Designing a minibinder against a Vibrio DUF2787 domain-containing protein

Target sequence: MQTLSNLGIQPTIFPISKVLKSHLNERLSQYLQASNPAVLSPQTQSITFNFKDTSYTAEEGGFHPVEIMLKRTDSNQPWTLAYITDFAYLGRVYPELERCLDFDFQSGSCFLFPACYWQSLKNNKHASELYALWETAFLQYLEMDSYNQISVRLL

Starting binder sequence: MKKEFYRPIDLPLEIKYLEFVLDIFKQEEEEAEKNGDPHLTEQIKEIKKYFQEKLDEVKKELEQ

Predicted starting complex, target first:
């Protein structure tokens, strides 16, 4: 199924690839086609994509779940990328899915487990290089169908 | 199969992640030294050693 949606996503502090934007458009379009009505409401202000490998466990490993959120202030405003969050099973006694890497484009910061404090994205070569590698890996996993549960939430 | 692709494709990502973590803890070590906190400084040095060993292991795996 080819995407029919046209998410105009504003530029971010790091460039996000056209391929990533195309995948998000495709997933939104697929979700809307299964919805009634099959169109994006003008009142919708956030779109959250969740990518999950249901076989991922602390013991067996697998592909980390990913959440990507787009926001707009009203129907006349462009969509912006709010955050990308990568989760992992963390903790030795009670491993639970927790944020292990977060690029918060809305606040201009990022988080890396086990650091205690969020880091600024501004003029941060470590952050920009990490994002580029993370995006490359995520897109490869999408192309391999590594996520068997992909959901979209509209609010 | 999923696990194999996850690991080989992730090695450059894991390296960059660990380098970033080590840089963060380097900054925290410098702060603890300025504050005259030798207990915290030593704790941070141990954390850095652990992650440096992890980084060295991943780099060796990538070079194979």
């Amino acid at each position: 199924m080819q995407t029919l949606s046209n998410l105009g996503i504003q530029p971010t502090i790091f460039p996000i690839s056209k391929v990533l934007k195309s995948h998000l458009n495709e997933r939104l379009s697929q979700y809307l086609q299964a919805s009634n009505p099959a169109v994006l409401s003008p009142q919708t202000q956030s779109i959250t994509f969740n990518f999950k490998d249901t076989s991922y466990t602390a013991e067996e490993g697998g592909f980390h779940p990913v959440e990507i959120m787009l926001k707009r202030t009203d129907s006349n405003q462009p969509w912006t990328l709010a955050y990308i969050t990568d989760f992992a099973y963390l903790g030795r006694v009670y491993p639970e899915l927790e944020r292990c890497l977060d690029f918060d484009f809305q606040s201009g910061s990022c988080f890396l487990f086990p650091a205690c404090y969020w880091q600024s994205l501004k003029n941060n070569k470590h952050a920009s290089e990490l994002y580029a590698l993370w995006e490359t890996a995520f897109l490869q996993y999408l192309e391999m169908d590594s996520y068997n549960q992909i959901s979209v939430r509209l609010l | 199969m999923k696990k194999e692709f996850y690991r080989p494709i992730d090695l450059p990502l894991e390296i960059k992640y660990l380098e970033f973590v080590l840089d963060i803890f380097k900054q925290e070590e410098e702060e603890a030294e300025k504050n005259g906190d030798p207990h915290l400084t030593e704790q941070i040095k141990e954390i850095k050693k652990y992650f440096q060993e992890k980084l060295d292991e991943v780099k060796k795996e990538l070079e194979q």

All structures and binding effects were predicted from computer models, not measured.

The first design was I9V+F20V. In the binder's first helix, I9 had touched target A137 and Q140, while F20 lay among target C110, L112, Q119, H126 and A127. Relative to the start, the pair greatly weakened the predicted association. The binder shifted, and the valines reached only target A137, L112 and H126, probably being too small to fill these sites.

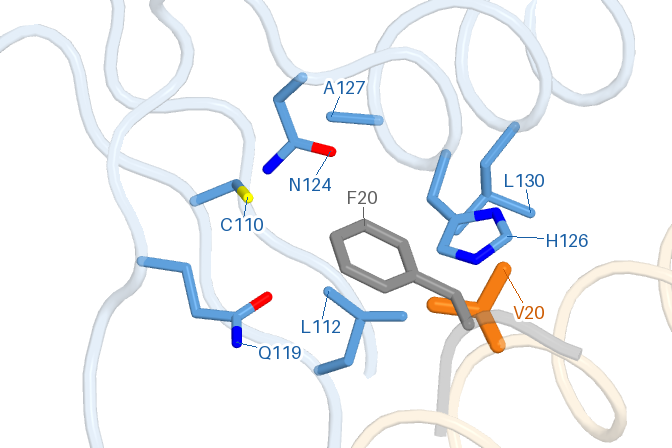
F20V near target L112, Q119 and H126, with the old side chain gray, the new one orange and target residues blue. Each close-up shows one of several predicted models, with close polar atoms joined by dashes; only those that persist from model to model count as bonds in the text.

K2W+K16Y replaced a loop lysine touching target F63 and a helical lysine that lay against target L130 and L133 and formed a salt bridge with E129. This variant was predicted to bind far less strongly than the start. It could not be placed reliably, though losing the charge pair may have contributed.

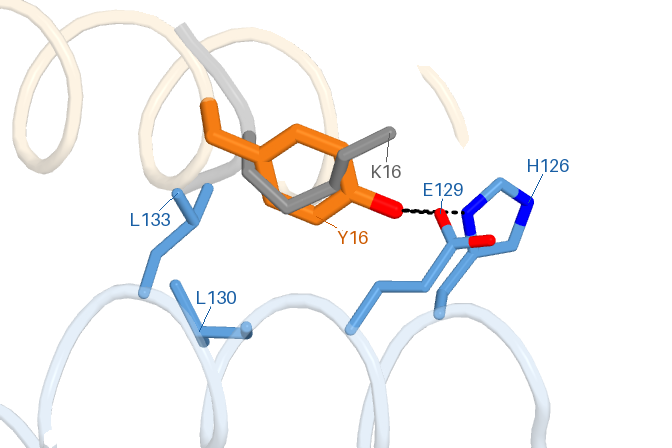
K16Y with target H126, E129, L130 and L133.

In V21W+E28Q, the valine had rested against target L112 and P114, and the glutamate had grazed target Y117. Much weaker binding than the start's was expected. No dependable binding arrangement emerged, so crowding by tryptophan remained a guess.

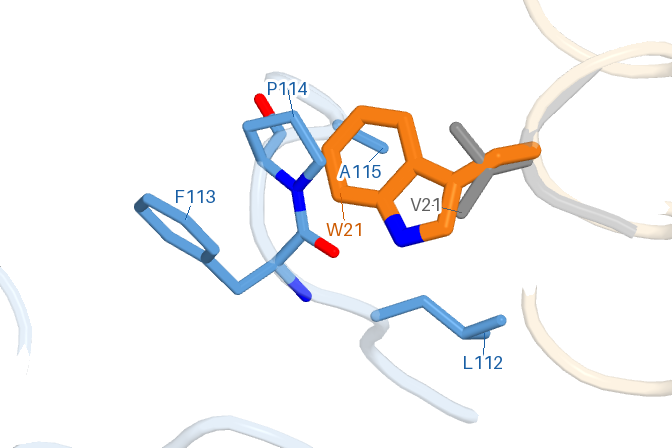
V21W, overlaid on the earlier design's pose, with target L112, F113, P114 and A115.

E19L+F20Y replaced a glutamate skimming target H126 and added a hydroxyl to the ring beside target L112. Predicted binding suffered badly. Binder L19 found no lasting contact. Binder Y20 hydrogen-bonded to target Q119 and the L112 backbone, but binder Y17 lost its bond to the target C100 backbone and, like binder V21, left target L112. Accommodating the hydroxyl apparently disturbed neighboring contacts.

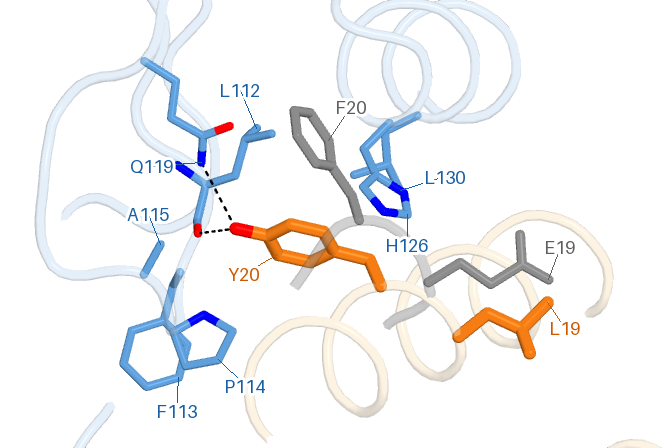
E19L+F20Y with target L112, P114, Q119 and H126.

F5H+F20Q changed one phenylalanine without consistent target contact and another nestled between target L112 and H126. The modelled association was greatly weakened relative to the start. The binder's placement was uncertain, but polar glutamine was plausibly a poor substitute for the nonpolar ring at position 20.

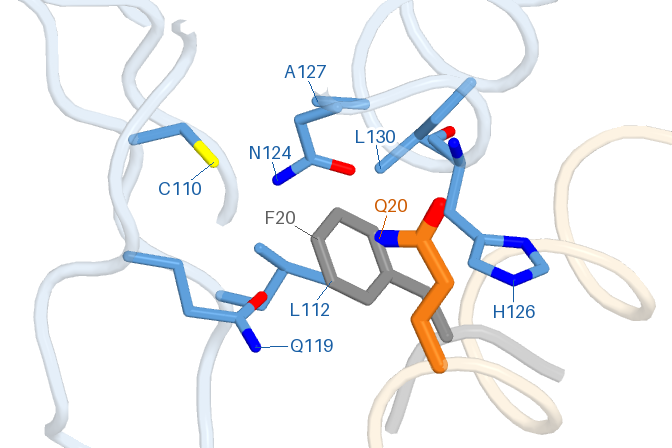
F20Q with target C110, L112, Q119 and H126.

In M1F+D10E, the terminal methionine had lacked a steady partner, and the helical aspartate had hydrogen-bonded to target Y141. The variant was predicted to bind more strongly than the start. Binder E10 kept the bond and also packed against target Y141, perhaps through its extra methylene. Binder F1 brushed target F63 and S146, and binder P12 met target L133. Neither mutation could be credited alone, and both were carried forward.

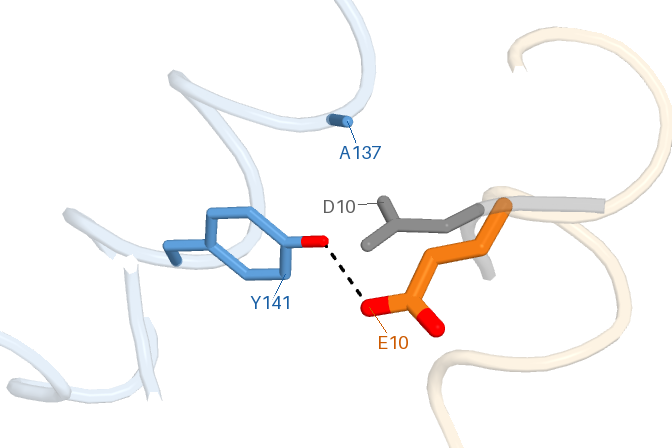
D10E with target A137 and Y141.

Y6E+I24L came next. Binder Y6 had touched target F63, Q140, Y141 and M144 and hydrogen-bonded to S146, while binder I24 met target A115 and Q119. Binding was expected to be weaker than for the best design so far. The glutamate retained only target Y141 and M144, and the leucine only target Q119, suggesting poorer packing at both ends of the interface.

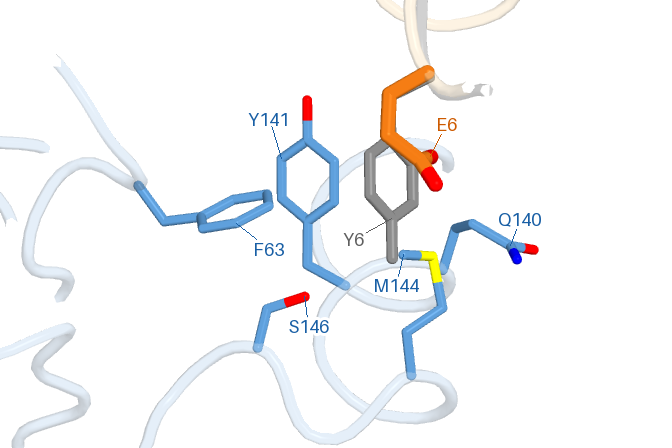
Y6E with target F63, Q140, Y141, M144 and S146.

F20L+E28Q altered the ring spanning target C110, L112, H126 and their neighbors, and a glutamate lightly touching target C116 and Y117. Computed binding fell sharply. Binder Q28 packed against target Y117, but binder L20 held only target L112. Hydrophobicity without the ring's shape seemed insufficient.

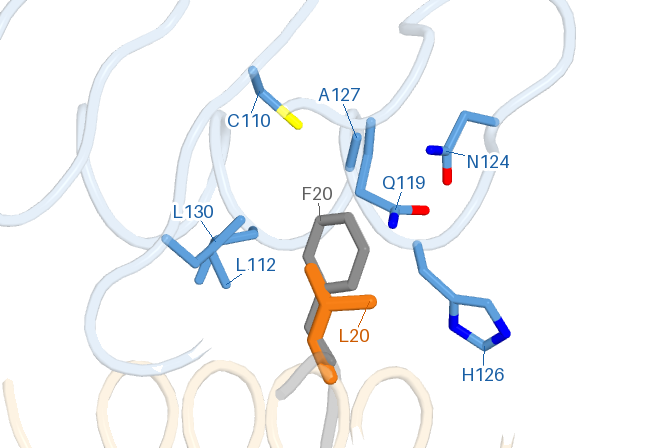
F20L with target C110, L112, H126 and L130.

I9E+F20Y put a charge where isoleucine had met target A137 and Q140, and a hydroxyl on the ring beside target L112. Relative to the best design so far, the predicted association weakened greatly. There was no trustworthy pose, though both mutations may have brought unwelcome polarity to packing sites.

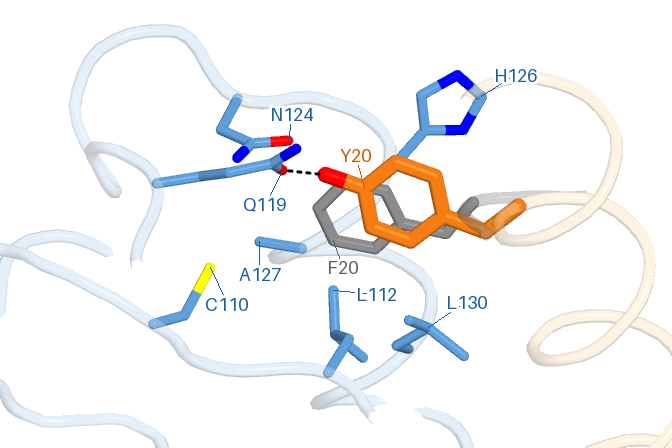
F20Y with target C110, L112, Q119 and H126.

K16L+Y17D removed the salt bridge to target E129 and a tyrosine that lay against target L112 and L130 and hydrogen-bonded to the C100 and F113 backbones. The variant was computed to bind far less strongly. Its position was unresolved. Aspartate was probably too short for those bonds and costly to bury beside leucines.

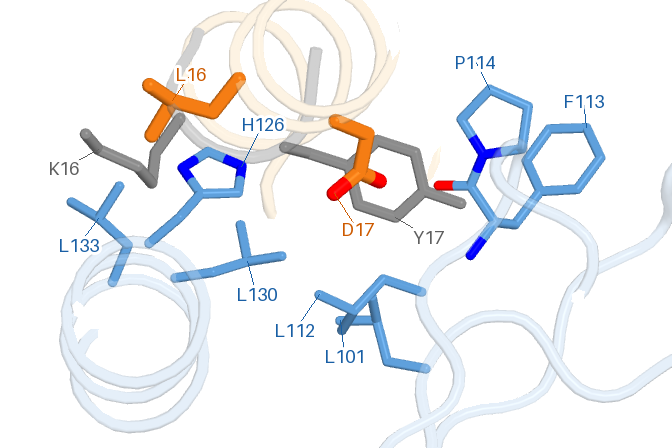
K16L+Y17D with target L101, L112, F113, L130 and L133.

In P12V+L13W, both original residues had touched target L133, with the leucine also meeting target W134. Much weaker binding was expected. Binder V12 kept its contact and W13 added target L101 and L130, but binder I9, E10 and K16 lost packing against target Q140, Y141 and E129, respectively. The bulky indole may have displaced its neighbors.

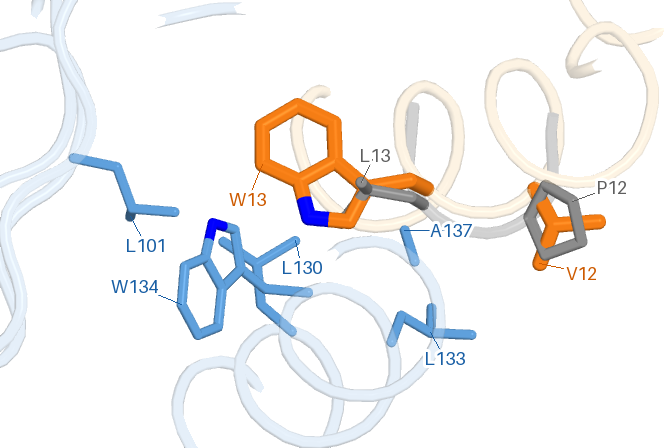
P12V+L13W with target L101, L130, L133 and W134.

L13I+E19K reshaped the side chain against target L133 and W134 and reversed a charge at the edge of target H126. Predicted binding suffered heavily. Both positions kept their partners, which left the result largely unexplained, although binder Y6 lost its hydrogen bond to target S146 and binder E10 its packing against target Y141.

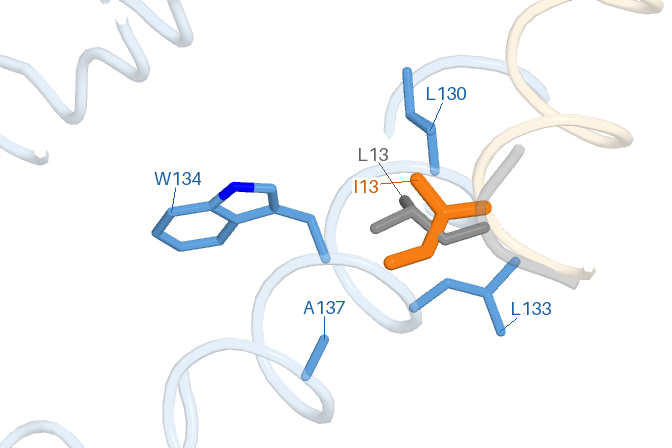
L13I with target L130, L133, W134 and A137.

K16R+F25W enlarged the partner of target E129 and a ring resting on target P114 and A115. This greatly weakened the modelled association. Binder R16 preserved the salt bridge, but binder W25 lost target P114, and binder Y17 lost its bond to the target C100 backbone. The added bulk possibly unsettled the helix.

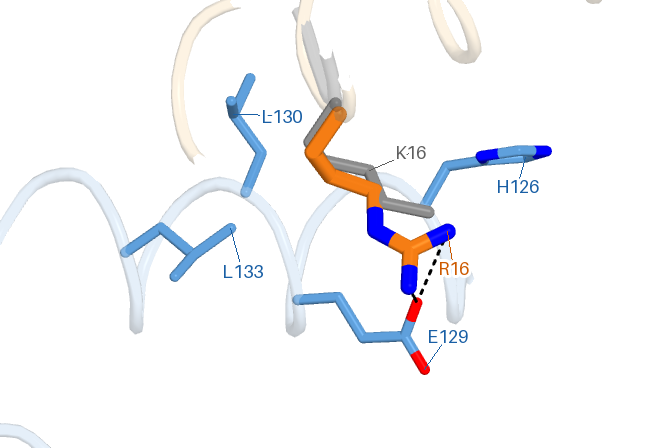
K16R with target H126, E129, L130 and L133.

I9R+L13W changed successive helical turns that had covered target A137 and Q140, and L133 and W134. The variant was predicted to bind far less strongly than the best design so far. Binder R9 only grazed target Q140, binder W13 traded target W134 for L130, and binder Y6 lost target Q140, M144 and S146. Larger side chains probably kept this stretch from seating closely.

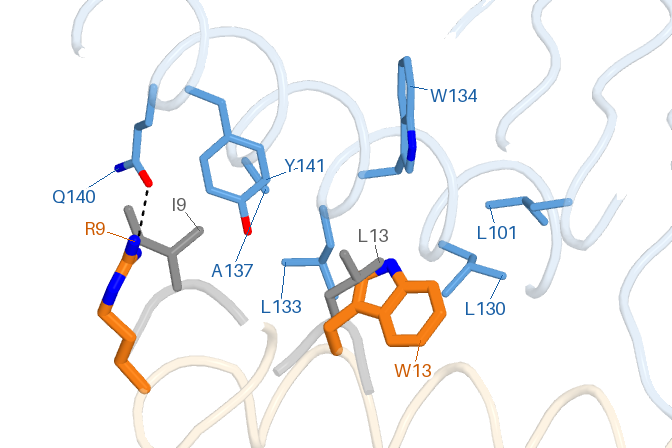
I9R+L13W with target L130, L133, W134, A137 and Q140.

F25L+F51L shrank a ring in each binder helix. Both had touched target P114, and the first also target A115. Stronger binding was expected than for the best design so far. Binder L25 kept target A115 and binder L51 kept target P114. Binder I24 gained target L112 and Y117, and binder K16 hydrogen-bonded to target H126. The smaller residues together may have let the first helix settle better, and both were carried forward.

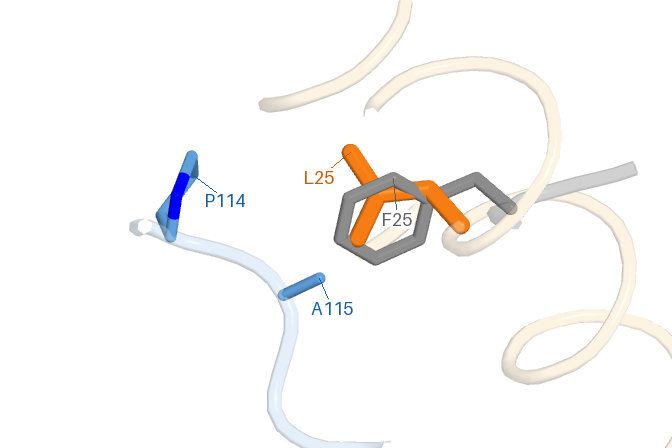
F25L with target P114 and A115.

In R7L+D23F, the arginine had made no persistent target contact, and the aspartate had just reached target H126. Predicted binding was essentially unaffected. Binder F23 packed against target H126, while binder L7 took over target Q140, Y141 and M144 from binder Y6, apparently an exchange with little net gain. Neither mutation was kept.

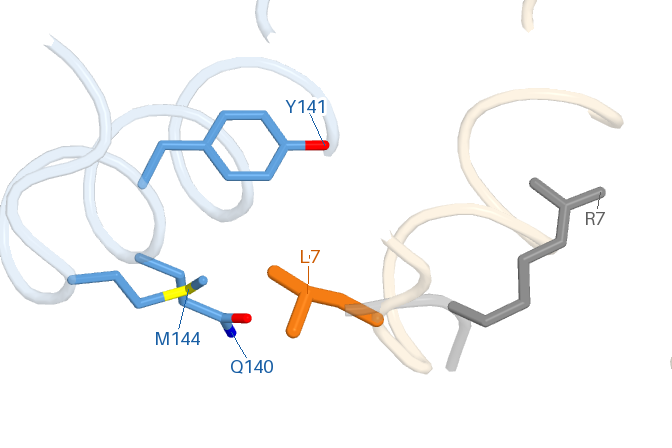
R7L with target Q140, Y141 and M144.

L13F+D23F replaced the leucine against target L133 and W134 and the aspartate near target H126. The computed association stayed about level with the best design so far, and neither mutation was kept. Binder F13 added target L101 and L130, and binder F23 lay against target H126. The rings seemed to fit, but the contacts did not explain why they brought no benefit.

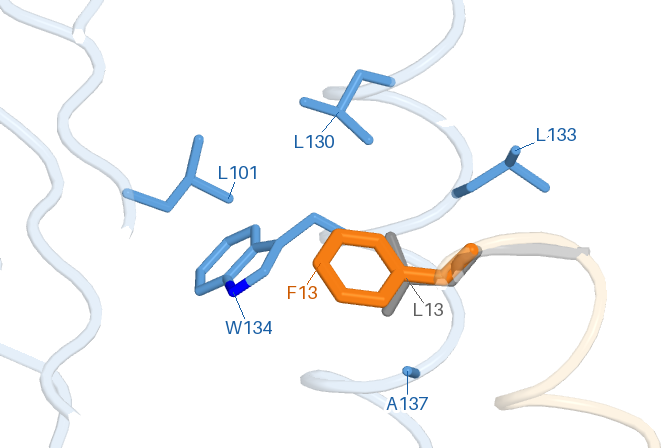
L13F with target L101, L130, L133 and W134.

The best design overall carried M1F+D10E+F25L+F51L and was predicted, with a confidently modelled interface, to bind far better than the start.

Final binder sequence: FKKEFYRPIELPLEIKYLEFVLDILKQEEEEAEKNGDPHLTEQIKEIKKYLQEKLDEVKKELEQ

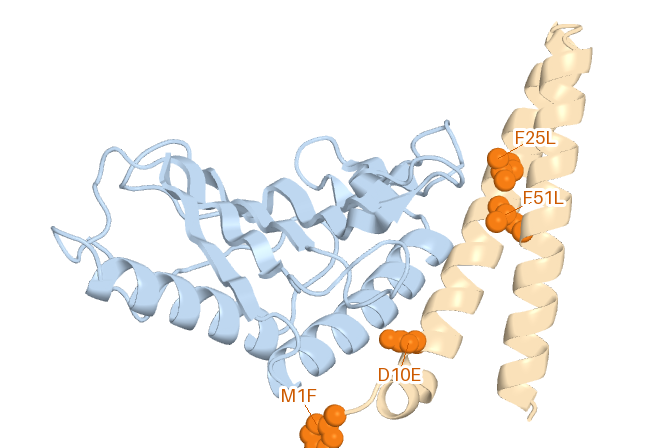
The final complex, with the target pale blue, the binder pale orange and side chains that differ from the start as orange spheres.

The predictions favored a binder whose first helix laid a closely fitted, largely hydrophobic face on the target. At its center, binder F20 filled the site around target L112 and H126, and binder Y17 combined ring packing with hydrogen bonds to the target backbone. Against target L133 and W134, binder position 13 suited leucine and tolerated phenylalanine.

Toward one end, the favored binder had aromatic Y6 and nonpolar I9 around target Q140, with E10 bonding to target Y141. Along the edge, binder K16 supplied a positive charge for target E129. At the other end, aliphatic binder V21, I24, L25 and L51 covered the target stretch from L112 to Q119, while binder Q27 hydrogen-bonded to target Q119 and binder E28 to the target C116 and Y117 backbones.

The predictions disfavored designs that replaced binder F20 or K16, put charges at positions 6, 9 or 17, placed isoleucine at 13, or placed tryptophan at 13, 21 or 25. Because mutations came in pairs, these single-position preferences remained inferences.